A nanobody against the beta subunit of an electron transfer flavoprotein

A leucine near the start of a short helix, just beyond a loop of phenylalanine, proline and serine, marked the site on the target, the electron transfer flavoprotein beta subunit from Silvanigrellales. Hydrophobic neighbours lay beside it, with lysines and glutamates farther out. The binder was a nanobody of 122 residues. Every structure and every effect on binding described here was a computational prediction, and none was measured.

Target sequence: MKILVLAKHVPDTETVVKISSGGKSIDEADFKYMVNPCDEYAMEEAIRTQEKFKGESIVVSVGPSRAQETIRKALAMGMDRGVWINTEGFSGALDSYSVALAISKVVAEEKPDVIFAGLNTTDEGAGNVGPMVAEFAGIPSLINISKIEWQNEGKSLRGERDVEGGIVEVYEAQLPLLIAPHQNLNDPRFPSLPGIMKAKKKPIAEKKAADLITEKPVVEIRNYKLPPEKAPGKIFKGKPVEEMVTEVVKLLRSEAKVI

Starting nanobody: QVQLVESGGGLVQAGGSLRLSCAASGLTGIEYEAGWFRQAPGKEREFVAAISWSGKTKYADSVKGRFTISRDNSKNTQYLQMNSLKPEDTAVYYCAALPSSGRYYSEDSVYWGQGTQVTVSS

A model of the two together, with the target as the first chain:
Amino acid sequence: MKILVLAKHVPDTETVVKISSGGKSIDEADFKYMVNPCDEYAMEEAIRTQEKFKGESIVVSVGPSRAQETIRKALAMGMDRGVWINTEGFSGALDSYSVALAISKVVAEEKPDVIFAGLNTTDEGAGNVGPMVAEFAGIPSLINISKIEWQNEGKSLRGERDVEGGIVEVYEAQLPLLIAPHQNLNDPRFPSLPGIMKAKKKPIAEKKAADLITEKPVVEIRNYKLPPEKAPGKIFKGKPVEEMVTEVVKLLRSEAKVI
Amino acid sequence: QVQLVESGGGLVQAGGSLRLSCAASGLTGIEYEAGWFRQAPGKEREFVAAISWSGKTKYADSVKGRFTISRDNSKNTQYLQMNSLKPEDTAVYYCAALPSSGRYYSEDSVYWGQGTQVTVSS
């Protein structure tokens, strides 16, 4: 199984990293880390999935040189390799659309069986990168998933989403699939001493954002109208997603509320 | 300020034993994974042993069954009992501490001691 994780490095400029003088100073450094907690749940689930089905795990991060810190964390938790989409010196827009486009090119190269992405609520406009990546890749996405049951030797799964009023929504989907975990899905592991040291030797491939976020000339806009682009791709992503999600089943259970 | 101080290194004959100690200061009230790495001349630093805050241990294959890591959390001190020493165990031994919260998860998250020389003569 090939497993891909989308991880975002969140700037800490607004929450101001403080080094406390007491034994609880590490808790204040956690503020910086907690600004980006959803990525940990994606990383942990990717590692659990790899432990279950074997294969390769890949972490992708978009940003300046600091994005490599996020990648190293995922590698130290147990992931195999990283892809750094380097934005240093990129003069174009780095909005959610452009970031998702860049990631989608890496997805097209890697052809993962499953993608885990953190939900992002930062002010940087990156809140929906995961769903946009799924749209560009022409695969379904399941958002805020609090439970996963793998089926058919990892070719499909049953996902649950907890909603208001103790309701549990149930989804069944075939791979390939993008999943954005809810914080209730798992308890992320801390990297271990040997894991951190092993991560030093794990490869990180650099790709330039300028090579992935390309604006085509007016000619490409005209080609956008042509029928040949109706193959499963960015233009028709909605169709495959709707057809790949076999059904949505709502389960009203008092037992789900107790959990 | 976190500081780790190793002690107990030295020269020993093959088949002998040594006990290394590492005292940590600046980690009061903080849970951390404790561990030992070693570096022989001309080689990369390699993992030896680790122990979680709760006492779960992990060992490199090359030392399993011969080395025992332990800790006393009340003293913020970790120990490495090295038995049945071989000449290939000759290295500088470094203690390490990795706090379990509030950190970047990178190699910069690890606190290191200065190292203590262990020499095993044949």

Residues were numbered sequentially along each chain, without an antibody numbering scheme. In the starting model that leucine, target L193, was surrounded by the binder's E33 in CDR1, F37 in the framework, and A96, L98 and V110 in CDR3. Binder E44 and E107 formed salt bridges with target K201 and K200, respectively. Each candidate was compared with the parent sequence, the best design up to that point, and all mutations were in the binder.

The first candidate combined S101->T and G102->P in CDR3 and was predicted to be tolerated, ranking about level with the parent. Neither the serine nor the glycine had held a steady contact with the target. The threonine made none either, and the proline only grazed target F190, so the interface had gained little. The parent sequence was retained.

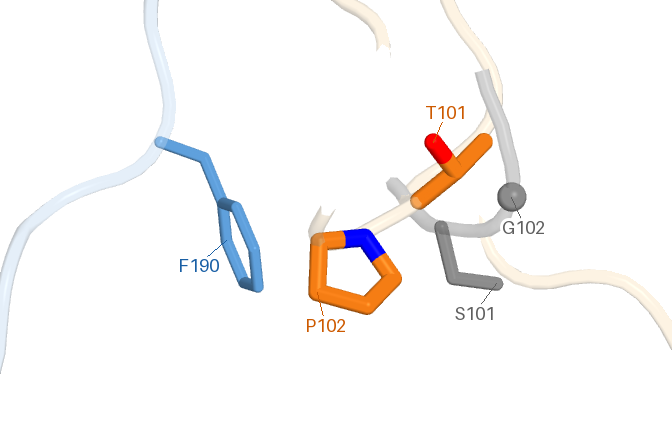
G102->P and S101->T beside target F190, with the parent laid onto the new pose, old side chains in gray, new ones in orange and target residues in blue. Throughout, dashed lines are the polar contacts of just the one model drawn; the description keeps to bonds found in a majority of the models.

G102->P on its own was predicted to bind more tightly. Where the glycine had made no lasting contact, the proline lay against target F190 and formed a backbone hydrogen bond to target K73. Binder R103 also gained contact with target Y33, and binder Y105 with target E69. Proline restricts the backbone and offers a nonpolar ring that suits an aromatic partner, so it may have both ordered the loop and added packing. By comparison, the threonine in the previous candidate seemed to have cancelled this benefit. The single mutant became the parent sequence.

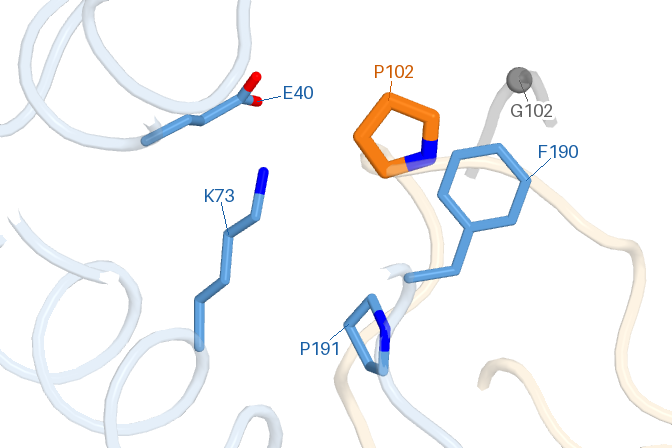
G102->P near target E40, K73, F190 and P191, with the parent laid onto the new pose.

A candidate with S100->N and V110->I, both in CDR3, ranked higher. The asparagine rested on target F190, as the serine had. The valine had packed only against target L193 in this parent, whereas the isoleucine, one carbon larger, reached I196 and M197 too. Binder R103 lost its contact with target Y33. Fuller coverage of the helix's hydrophobic face was a plausible source of the gain, although neither mutation was tested alone. Both were carried forward.

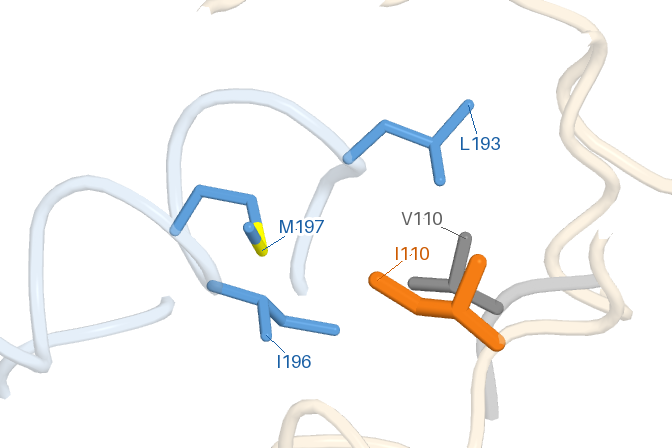
V110->I with target L193, I196 and M197.

The CDR3 pair P102->A and S106->A was predicted to bind more weakly. Alanine at 102 kept neither the proline's packing on target F190 nor its hydrogen bond to K73, while position 106 brushed target I196 both before and after. The binder shifted on the target, and its Y105 lost contact with target E69. The contacts pointed to the missing proline, but a contribution from position 106 could not be excluded. The parent sequence stood.

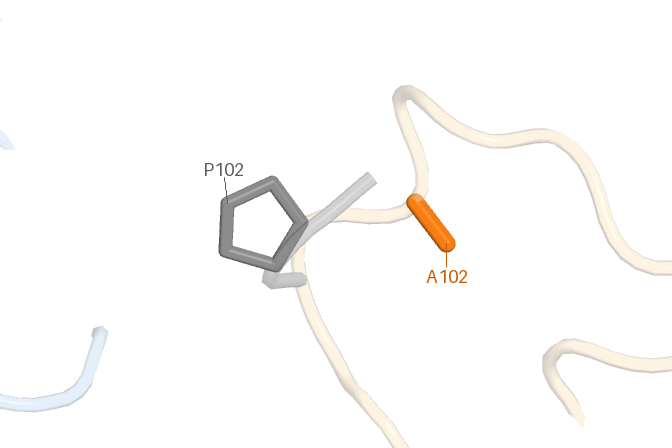
P102->A, with the parent laid onto the new pose and no target residue near enough to be drawn.

R103->E with Y104->N, again in CDR3, proved superior by the score. The arginine had only skimmed target E14. The glutamate formed a salt bridge with target K73, though it also came close to the like charge of target E40. At 104, tyrosine and asparagine alike made only marginal contact with target P191 and I196. Attraction to the lysine may have outweighed repulsion from E40, but the credit belonged to the two mutations together, and both entered the parent sequence.

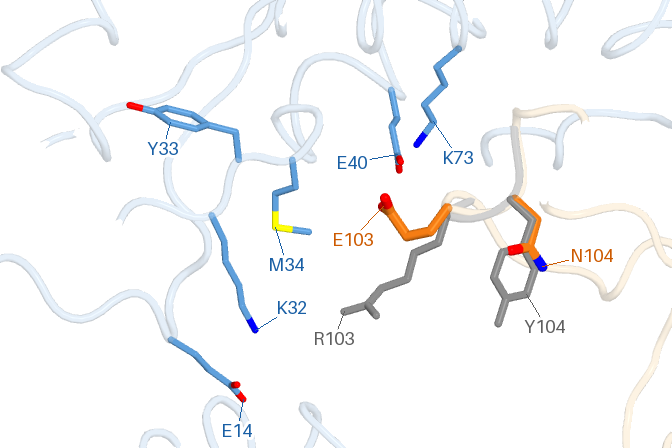
R103->E and Y104->N among target E14, K32, Y33, M34, E40 and K73.

A96->G, at the base of CDR3, ranked lower. The alanine's methyl group had packed against target L193, which the glycine scarcely reached. Removing that one carbon probably left a gap beside the leucine and may also have loosened the backbone. The alanine was kept.

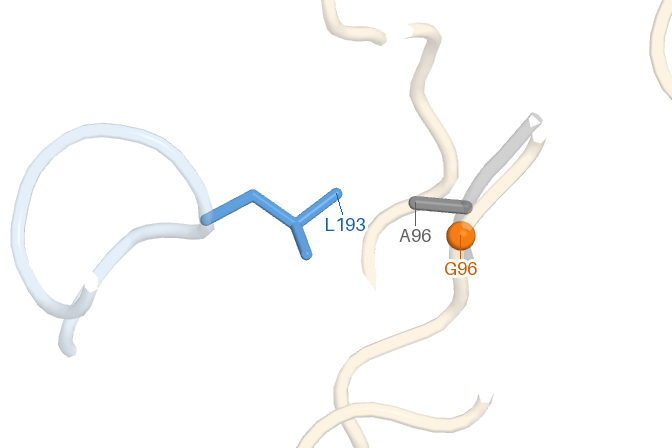
A96->G next to target L193.

Combining E33->M in CDR1 with A50->V in CDR2 was predicted to be severely damaging. In the parent, the glutamate lay against target S192 and L193 and hydrogen-bonded to the backbone of L193, while the alanine lightly touched target P194. The candidate could not be placed on the target with confidence, so no new contacts could be assigned. Methionine is a poor substitute for a carboxylate as a hydrogen-bond acceptor, and valine might have crowded P194, but the two effects could not be separated. Neither mutation was adopted.

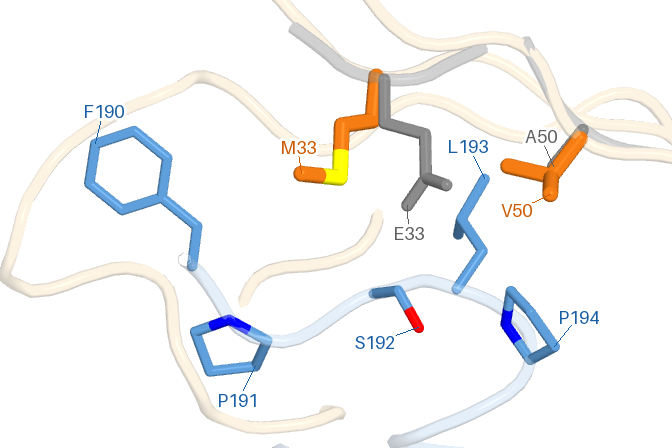
E33->M and A50->V, laid onto the parent's pose, with target F190, P191, S192, L193 and P194.

The candidate carrying Y105->L and S106->I in CDR3 was markedly inferior by the score. The tyrosine had spanned target E69, K73 and P191, but the leucine found no stable partner. The isoleucine packed against target R72 and K73, whereas the serine had only brushed I196, and binder E103 no longer lay near target E40. The loop appeared to have rearranged, and its new contacts apparently did not make up for those of a broad ring with a polar tip. The parent sequence was unchanged.

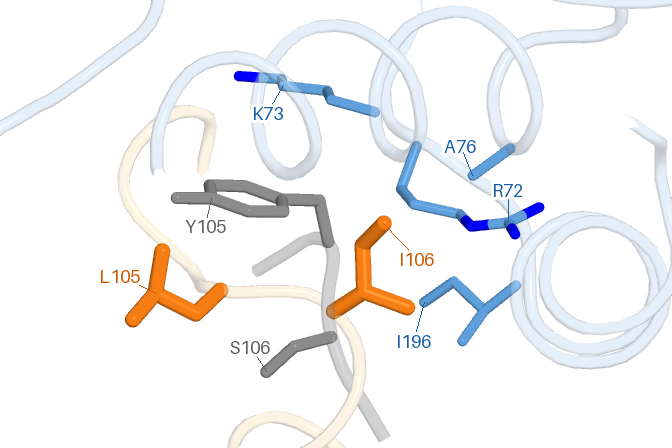
Y105->L and S106->I near target R72, K73, A76 and I196, with the parent laid onto the new pose.

For A34->I in CDR1, the prediction was essentially neutral. Alanine and isoleucine each made only glancing contact with target L193, which suggested that the added bulk was not directed into the interface. Binder K58 gained a hydrogen bond to target S192, without a clear change in rank. The mutation was not carried forward.

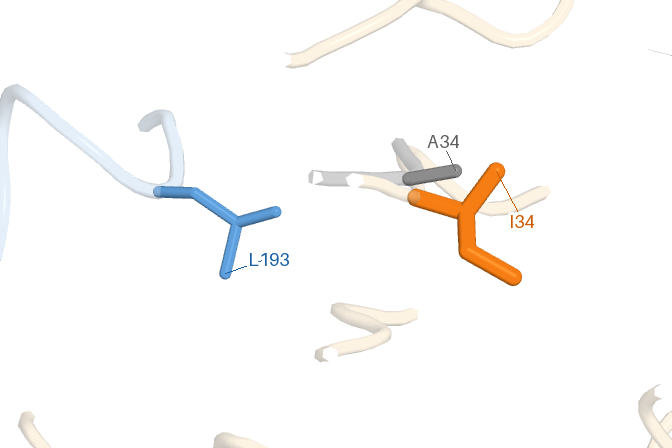
A34->I and target L193.

P102->I in CDR3 was predicted to bind much more weakly. The isoleucine lost the proline's contacts with target F190 and K73 and merely grazed I196. Binder E107 stopped packing against target K200, and binder E103 moved away from target E40. Since glycine, alanine and isoleucine had all failed to make the proline's contacts, the ring's shape and its constraint on the backbone seemed to matter more than hydrophobic bulk. Proline stayed in the parent sequence.

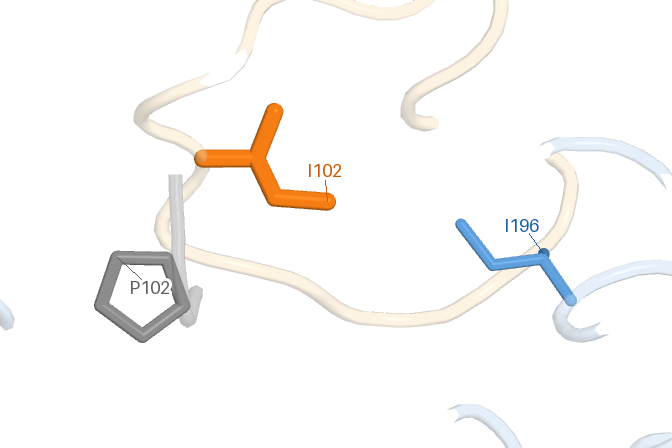
P102->I and target I196, with the parent laid onto the new pose.

With E33->H in CDR1, the design ranked far lower. The glutamate's packing on target S192 and L193 and its hydrogen bond to the L193 backbone gave way to a faint contact with L193, and the binder changed position. Backbone NH groups at the start of a helix lack partners within that helix and often favor a negatively charged acceptor, a role that histidine probably could not fill. This single mutation showed that replacing E33 could by itself cause a large predicted loss, and the glutamate was retained.

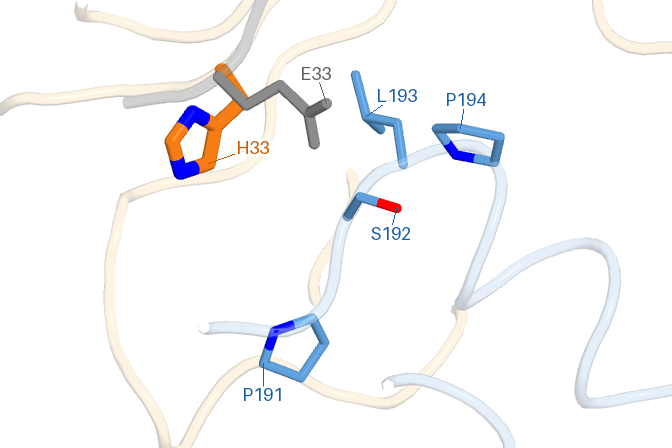
E33->H with target P191, S192, L193 and P194.

A34->V in CDR1 together with Y105->T in CDR3 was predicted to be strongly damaging. The binder settled differently on the target. Position 34 exchanged a slight contact with target L193 for one with F31, and the threonine gave up the tyrosine's contacts with target E69, K73 and P191, only just reaching K8. Binder E107 lost its packing on target K200, as did binder I110 on target I196. Because position 34 had tolerated the larger isoleucine, loss of the tyrosine was the likelier cause, though it was not isolated. The parent sequence was kept.

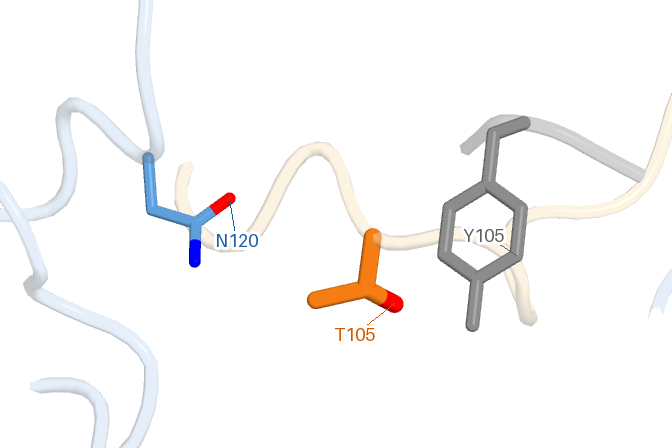
Y105->T and target N120, with the parent laid onto the new pose.

A candidate bearing G35->Q in CDR1 and L98->K in CDR3 was far inferior by the score. The glycine had sat just within reach of target L193, and the leucine had packed on S192, L193 and I196. No reliable model of the new complex emerged. Lysine would have brought a charge into a largely nonpolar contact, and glutamine a long side chain where there had been none, so either could have disturbed the fit around L193. Both were discarded.

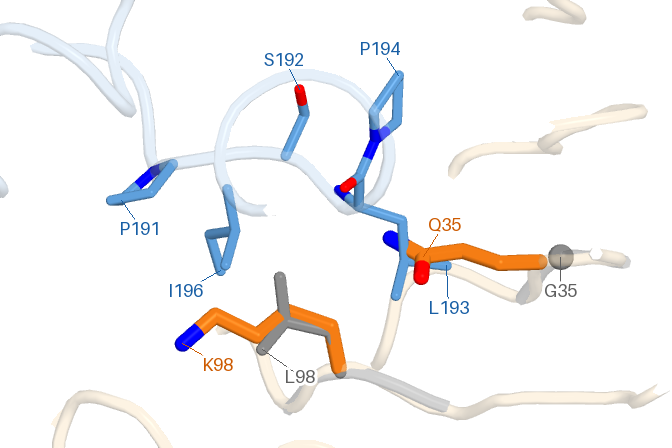
L98->K and G35->Q, laid onto the parent's pose, with target P191, S192, L193, P194 and I196.

E31->K in CDR1 with P102->A in CDR3 ranked lower. Position 31 had no persistent target contact with either charge, and alanine at 102 again lacked the proline's contacts with target F190 and K73. Binder Y105 picked up contacts with target F190 and I196, while binder E103 drew away from target E40. Both candidates containing P102->A had now fallen behind their parents, which suggested the proline's removal as the shared cause. The parent sequence remained in place.

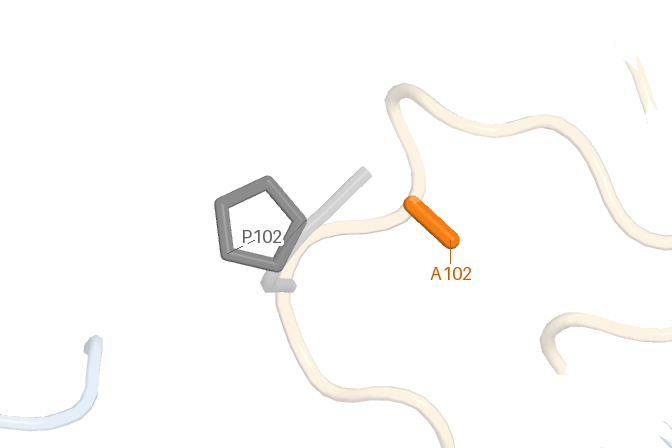
P102->A, with the parent laid onto the new pose and no target residue within drawing range.

The best design overall therefore carried S100->N, G102->P, R103->E, Y104->N and V110->I, all in CDR3. It ranked far higher than the starting nanobody, and its interface was predicted with confidence.

Final nanobody: QVQLVESGGGLVQAGGSLRLSCAASGLTGIEYEAGWFRQAPGKEREFVAAISWSGKTKYADSVKGRFTISRDNSKNTQYLQMNSLKPEDTAVYYCAALPNSPENYSEDSIYWGQGTQVTVSS

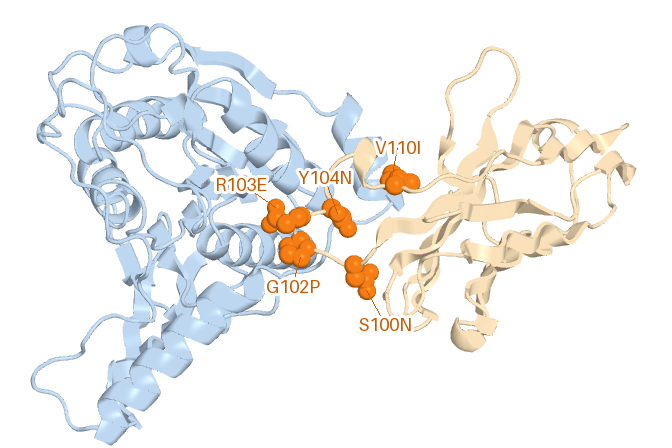
The whole final complex, with the target in pale blue, the binder in pale orange and the side chains that differ from the start as orange spheres.

The predictions favored a close nonpolar fit around target L193, I196 and M197, supplied by binder A96, L98 and I110 with framework F37 and W112, while binder F47 covered target P194. They favored glutamate at binder position 33, where it could accept a hydrogen bond from the L193 backbone. In CDR3 they favored proline at 102 against target F190 and tyrosine at 105 across target E69, K73 and P191. Binder glutamates at 103, 107 and 44 paired with target K73, K200 and K201, respectively, although the last two pairs were never tested by mutation.

Binder position 34 tolerated isoleucine, and position 104 did not need an aromatic ring. The changes to avoid, by these predictions, were replacing E33 or P102 and trimming A96 to glycine. On the weaker evidence of paired mutations, the predictions also disfavored a smaller, nonaromatic side chain at 105, and added charge or bulk at 98 and 35, close to target L193.